Mutating an antibody Fv against the doublecortin domain of mouse doublecortin domain-containing protein 2C

The target is a doublecortin domain from mouse doublecortin domain-containing protein 2C. The site combines a loop bearing a proline and a phenylalanine, arginines on a strand and another loop, and a helix carrying glutamates.

Target sequence: KTILVYRNGDQFYVGRKFVFSRRRVANFEALLEQLTEQVEVPFGVRRLYTPTRGHPVLGLDALQTGGKYVAAGRERFKKLDYI

Starting Fv: VH: EVQLVESGGGLVQPGGSLRLSCAASGFTFSDYLMNWVRQAPGKGLEWVGEIYPKKYSGTTHYAESVKGRFTISRDDSKNSLYLQMNSLKTEDTAVYYCARLNYWKTSSGRWILYMDPWGQGTTVTVSS VL: DIVMTQTPLSLSVTPGQPASISCKSSQSVVMAGGSTALNWVLQKPGQSPQRLIYEASKRASGVPDRFSGSGSGTDFTLKISRVEAEDVGVYYCMQLFALTTFGQGTKLEIK

Backbone model:
Amino acid sequence: KTILVYRNGDQFYVGRKFVFSRRRVANFEALLEQLTEQVEVPFGVRRLYTPTRGHPVLGLDALQTGGKYVAAGRERFKKLDYI
Amino acid sequence: EVQLVESGGGLVQPGGSLRLSCAASGFTFSDYLMNWVRQAPGKGLEWVGEIYPKKYSGTTHYAESVKGRFTISRDDSKNSLYLQMNSLKTEDTAVYYCARLNYWKTSSGRWILYMDPWGQGTTVTVSS
Amino acid sequence: DIVMTQTPLSLSVTPGQPASISCKSSQSVVMAGGSTALNWVLQKPGQSPQRLIYEASKRASGVPDRFSGSGSGTDFTLKISRVEAEDVGVYYCMQLFALTTFGQGTKLEIK
Repeated sequence: KTILVYRNGDQFYVGRKFVFSRRRVANFEALLEQLTEQVEVPFGVRRLYTPTRGHPVLGLDALQTGGKYVAAGRERFKKLDYI
Repeated sequence: EVQLVESGGGLVQPGGSLRLSCAASGFTFSDYLMNWVRQAPGKGLEWVGEIYPKKYSGTTHYAESVKGRFTISRDDSKNSLYLQMNSLKTEDTAVYYCARLNYWKTSSGRWILYMDPWGQGTTVTVSS
Repeated sequence: DIVMTQTPLSLSVTPGQPASISCKSSQSVVMAGGSTALNWVLQKPGQSPQRLIYEASKRASGVPDRFSGSGSGTDFTLKISRVEAEDVGVYYCMQLFALTTFGQGTKLEIK
């Protein structure tokens, strides 16, 4: 699957393309670990949110190819114009 | 040797303002996320808010109970953390502690987080 | 925000007997890489809080072996194998995963 990932609270962050497969990423926590390496969220990526309504993404099955998501650390979702 | 010392507590009327200070020593203050935590008389601990290091833009976050009334700031040149409290309510009566968030990333990529040290606290009483 | 629920809220224990405190979080506090953002702190009478357990199960420096933490995901336990007089105080679980929240506290007293 291919997704675009933005950084919570940063409307100027250019979305980063992330490609993953269920075979290479065993669970959602492993995906968050890989995103942490690339997106530079303080203290690690903890949650993903939908960009407009800020709904939490609860697992790998909720991710869609071509989907856009906001990566967050410890903080609450911030509603911004990410896209 | 690592120490945090709060000051600035006192008696204030509802609707008033007060500024608390936390003096840090024995560590590189500018590297750390800092917290305010309070404890009302006879009650448990309640997180008030946090401020990030300047390398993360000094971002602040607050408990909903204080958002819009309290402002956390820091002065890294003075190793000091501040809590500006406005529009005080009787519910804000508490001992206020500052606390350092410790964090590091292990070689395996795991984050380790804990709060240490805590200051001795400073007492704020909001009473008519 | 993540709600932390402790049980019991009060314990009265005969010296030398075990004590067990439960902490449940409303959401998982497991971070990427598998570490757990769950701490236990102790506030002894008249003192500020002090670090006791971090990463759910790791004792802070100077904490005696009789203290142990366990749990995963949302369910956590602090155990004292043999309670001593110096263990009196209020025990809080604390999550650091999404902002910071505390349990209500468990007051430990000696019978």

Numbering is sequential along each chain. Binder residues are marked VH or VL, and unmarked residues belong to the target. Initially, the VH loops surround P42 and F43, the VL loops meet R46, R47, R74 and the helix, and acidic residues from the Fv pair with R74 and R76. Plausible as they may look, all structures and outcomes here are computed, not measured. Each trial is built on and compared with the best design so far, called the reference.

1. The combination modeled here is VH L33F, Y52V and Y56V with VL L96D, and it appears to impair binding slightly. VH F33 still touches F43 and VH V56 reaches both P42 and F43, but VH V52 loses the tyrosine's hold on that pair. VL D96 gives up a backbone hydrogen bond to R46. Lost aromatic packing may be the cost, though no mutation is isolated.

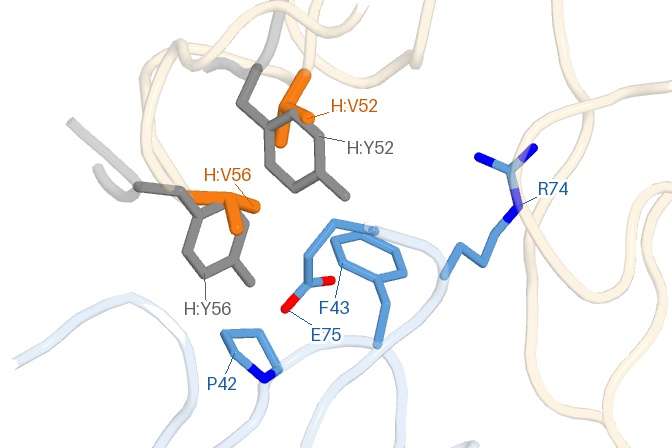
VH Y56V and Y52V near target P42, F43, R74 and E75, with old side chains gray, new ones orange and target residues blue. Only one of the repeated predictions is pictured each time, with dashes for its possible hydrogen bonds; the text goes by what most predictions agree on, which may be fewer bonds.

2. If VH L113P and VL A32S, L96A and F97W were made, binding would probably be compromised. VL S32 gains a hydrogen bond to E33, but R46 loses its hydrogen bonds to the backbone at VL 96 and 97 and its faint contact with VH 113. A looser grip on R46 is one possible explanation.

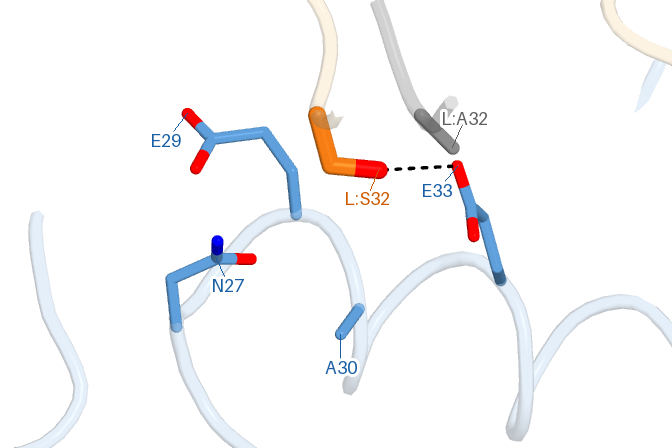
VL A32S near target N27, E29, A30 and E33, with the old binder overlaid on the new pose.

3. VH Y103F, S108R and W111S with VL A32Y: probably a worse binder. VH W111 lies against F43 and hydrogen bonds to its backbone, whereas serine does neither. VH F103 stays on F43, and VH R108 finds no lasting partner. VL Y32 spreads over F28, E29 and L32 and bonds to the L58 backbone, apparently without offsetting the losses.

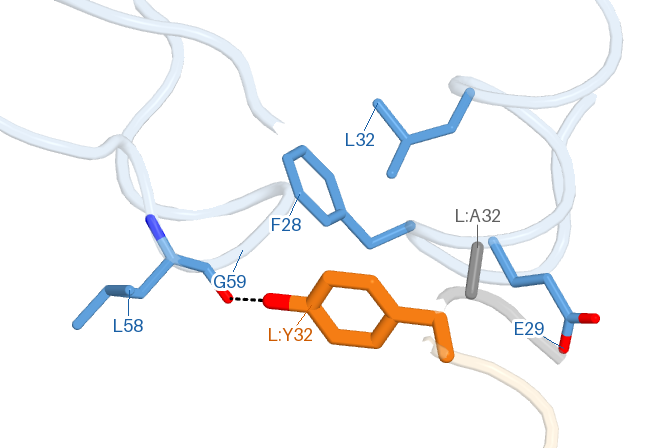
VL A32Y near target F28, E29, L32, L58 and G59, with the old binder overlaid on the new pose.

4. VH Y103W is predicted to make the Fv a weaker binder. Either ring contacts F43, but with tryptophan in this CDR-H3 position, VL L96 loses its bond to R46 and VL F97 leaves R47. The bulkier ring may disturb the neighboring fit.

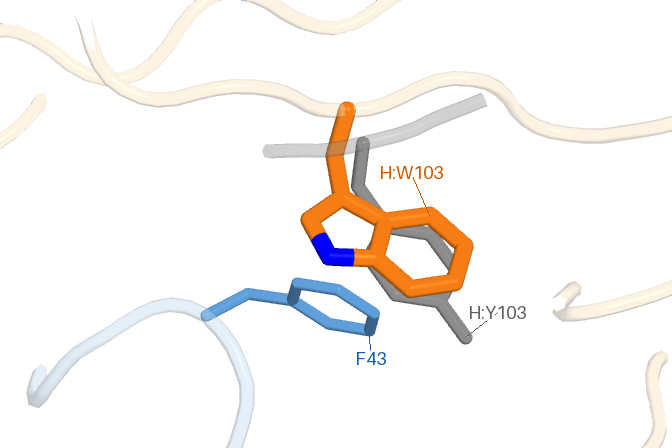
VH Y103W beside target F43.

5. The prediction for VH L113F places it above the reference. Leucine at this CDR-H3 position only grazes R46, while phenylalanine rests against both F43 and R46. A flat ring suits aromatic and arginine neighbors alike, and it likely fills space that leucine leaves open. VH Y52 also gains a hydrogen bond to R74. This design becomes the reference.

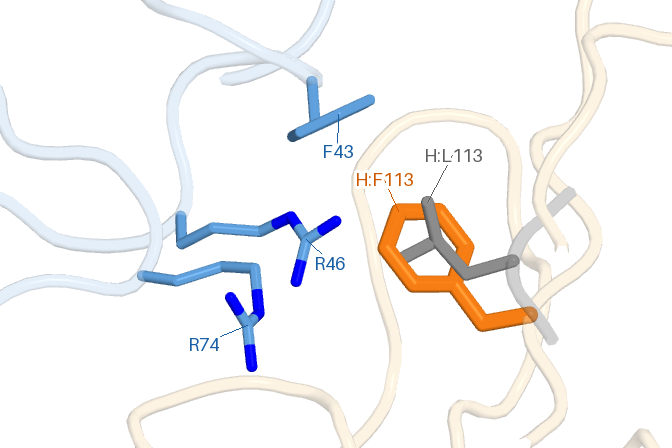
VH L113F with target F43, R46 and R74.

6. Modeled together, VH F113V and VL V30E, F97L and L99F appear to impair binding severely. In the reference, VH F113 contacts F43 and R46, VL F97 contacts R46, and VL L99 lies along R74 to R76. The mutant cannot be placed reliably on the target, so its contacts offer no explanation. Removing the rings beside R46 and putting an acid near E29 are both suspects.

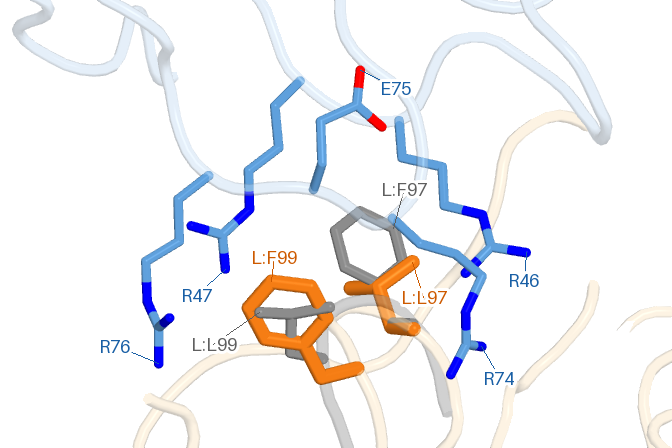
VL L99F and F97L with target R46, R47, R74, E75 and R76.

7. If VL F97D were made alone, binding would probably be badly compromised. This CDR-L3 aspartate keeps the backbone hydrogen bond to R46 and forms salt bridges with R46 and R47, which looks attractive. However, the ring that covered R46 is gone. Charged groups pay to shed their water, and the new pairing probably cannot replace aromatic packing.

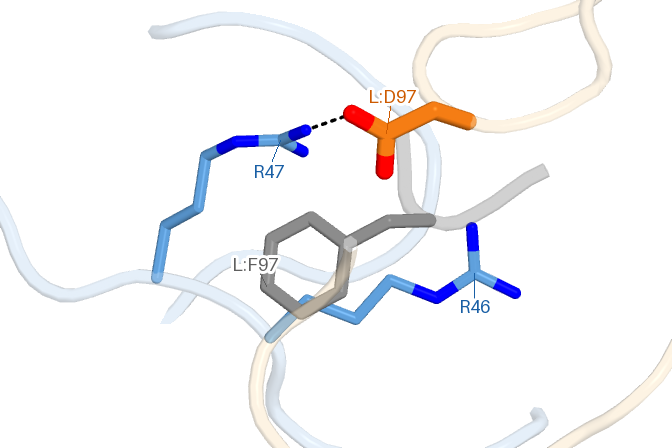
VL F97D with target R46 and R47.

8. VH F113Q: probably a neutral change. Glutamine trades the ring's packing against F43 and R46 for a hydrogen bond to R46. That suggests a polar side chain can serve here too, provided it engages the target. The reference keeps phenylalanine.

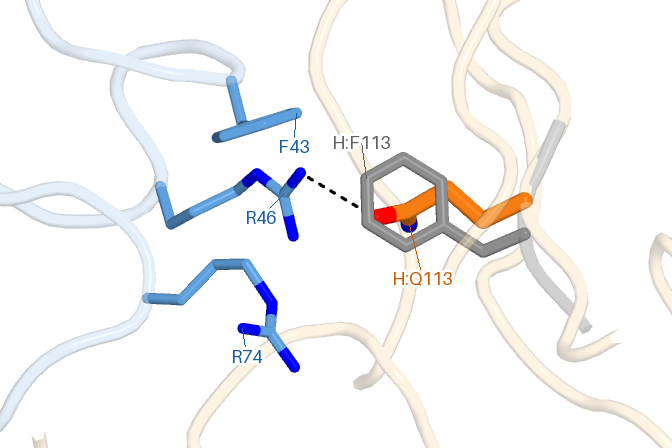
VH F113Q with target F43, R46 and R74.

9. VL A98S is expected to leave the Fv neither stronger nor weaker at binding. The alanine's backbone hydrogen bonds to R74, while serine only brushes R46, R47 and R74. Next door in CDR-L3, VL L99 picks up a backbone bond to R74, which may balance the loss. Alanine stays.

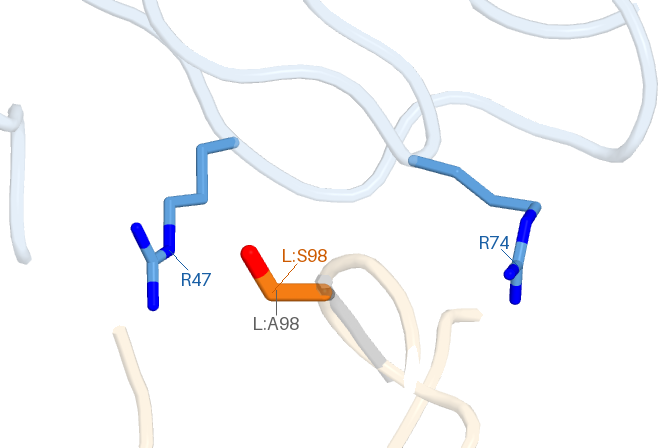
VL A98S with target R47 and R74.

10. Computed binding puts VL L96A slightly above the reference. Alanine keeps the backbone bond to R74 but loses the one to R46, and VL A32 slips off L32, so the contacts do not explain the gain. Since this CDR-L3 position binds through its backbone, a large side chain may be unnecessary. The mutation is carried forward.

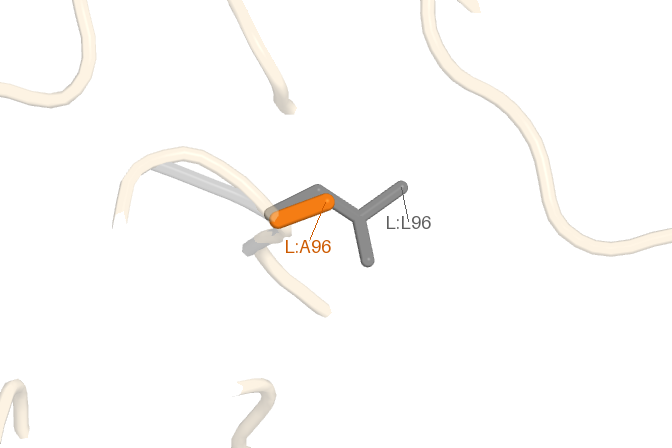
VL L96A, with no target residue near enough to draw.

11. This trial models VL Q27Y, M31Y, F97D and L99Q, and the set appears to impair binding. VL Y27 exchanges a hydrogen bond to R47 for contact with P56 and L58, VL Y31 adds a hydrogen bond to R46, and VL Q99 retains the backbone pairing with R74. VL D97 again replaces ring packing with salt bridges, and trial 7 makes it the likeliest cause.

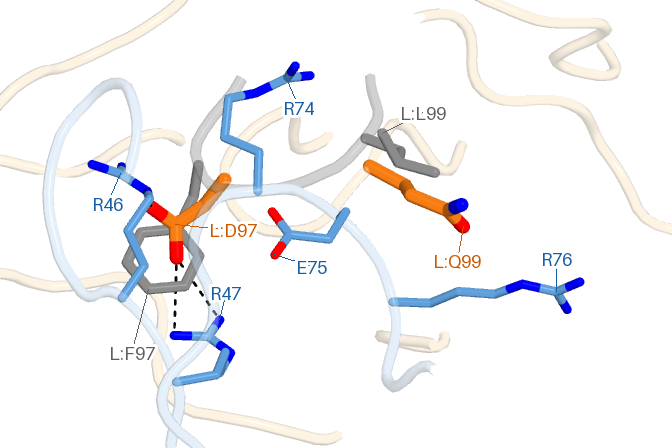
VL L99Q and F97D with target R46, R47, R74, E75 and R76.

12. If VL M31Q were made, binding would probably be about the same. This CDR-L1 glutamine lies against R46 as methionine does and adds hydrogen bonds to E33 and R46. These may do little more than replace bonds to water. The reference is unchanged.

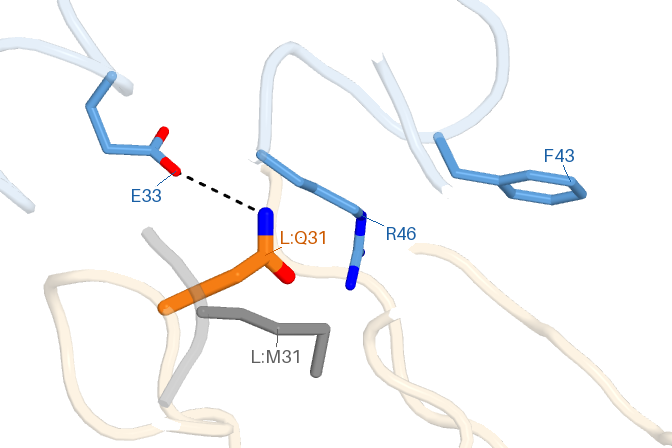
VL M31Q with target E33, F43 and R46.

13. VL V30L, M31E, A32S and F97Y: probably a better binder. VL L30 settles against E29, which valine hardly reaches, and VL S32 maintains contact with E33. VL E31 replaces methionine's packing with a salt bridge to R46. VL Y97 loses contact with R47 but keeps a ring on R46 and adds a hydrogen bond to its backbone. Giving R46 both an acid and a ring may be what helps, though the credit cannot be divided. All four mutations join the reference.

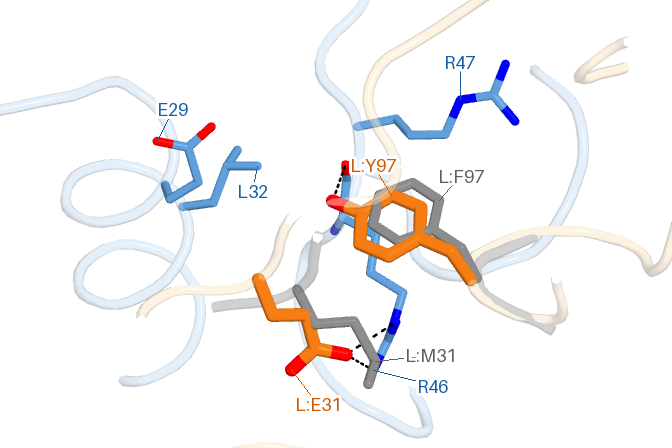
VL F97Y and M31E with target E29, L32, R46 and R47.

14. VH F113V is predicted to render the Fv less potent at binding. The phenylalanine now contacts F43 and R74, whereas valine makes no stable contact, and VH W111 also comes off F43. Valine seems too short to engage the target as phenylalanine and glutamine do, and it is not kept.

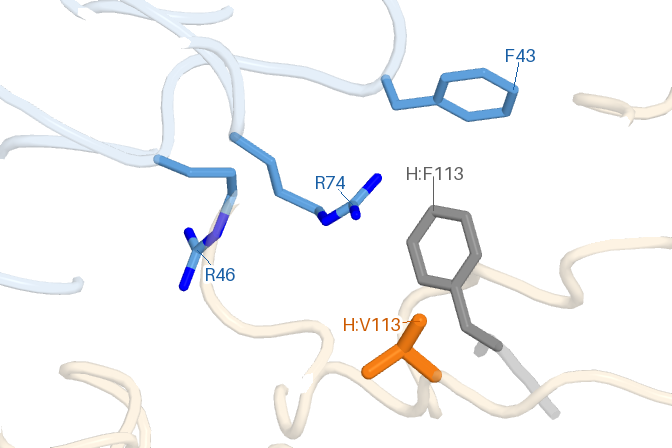
VH F113V with target F43, R46 and R74.

15. Modeling places VH W104T below the reference. Neither residue has a lasting target contact, yet VH L33 leaves F43, VH F113 leaves R74, and VL Q27 loses its hydrogen bond to R47. The tryptophan may act indirectly by supporting the shape of CDR-H3, and it stays.

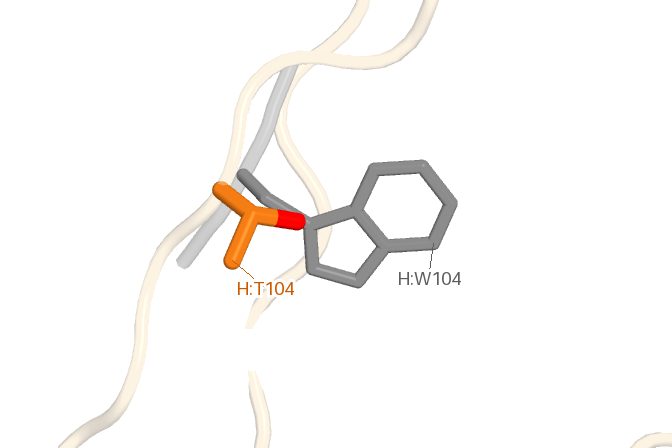
VH W104T, with no target residue near enough to draw.

The best design overall comes from trial 13 and carries VH L113F with VL V30L, M31E, A32S, L96A and F97Y. It is predicted to bind far better than the starting Fv, with moderate confidence in the modeled interface.

Final Fv: VH: EVQLVESGGGLVQPGGSLRLSCAASGFTFSDYLMNWVRQAPGKGLEWVGEIYPKKYSGTTHYAESVKGRFTISRDDSKNSLYLQMNSLKTEDTAVYYCARLNYWKTSSGRWIFYMDPWGQGTTVTVSS VL: DIVMTQTPLSLSVTPGQPASISCKSSQSVLESGGSTALNWVLQKPGQSPQRLIYEASKRASGVPDRFSGSGSGTDFTLKISRVEAEDVGVYYCMQAYALTTFGQGTKLEIK

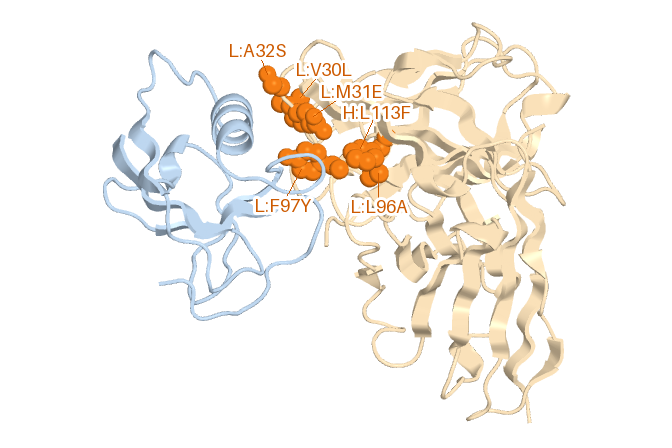
The final complex, with the target pale blue, the binder pale orange and side chains that differ from the start as orange spheres.

For this target, the predictions favor a largely aromatic cradle around P42 and F43, built from VH L33, Y52, Y56, Y103, W111 and F113. VH 113 needs a side chain that engages the target, with phenylalanine and glutamine doing about equally well. At R46, they favor phenylalanine or tyrosine at VL 97, with tyrosine and an acid at VL 31 supported only as part of a combination. CDR-L3 holds R74 largely through its backbone, and alanine is slightly preferred to leucine at VL 96. The best design also keeps salt bridges from VH E50 to R74 and from VH E64 and VL D1 to R76, although no trial mutates those residues.

The predictions argue against swapping the VL 97 ring for aspartate, however inviting the arginines look. They also disfavor shrinking VH 113 to valine, enlarging VH Y103 to tryptophan, and treating VH W104 as expendable because it makes no direct contact.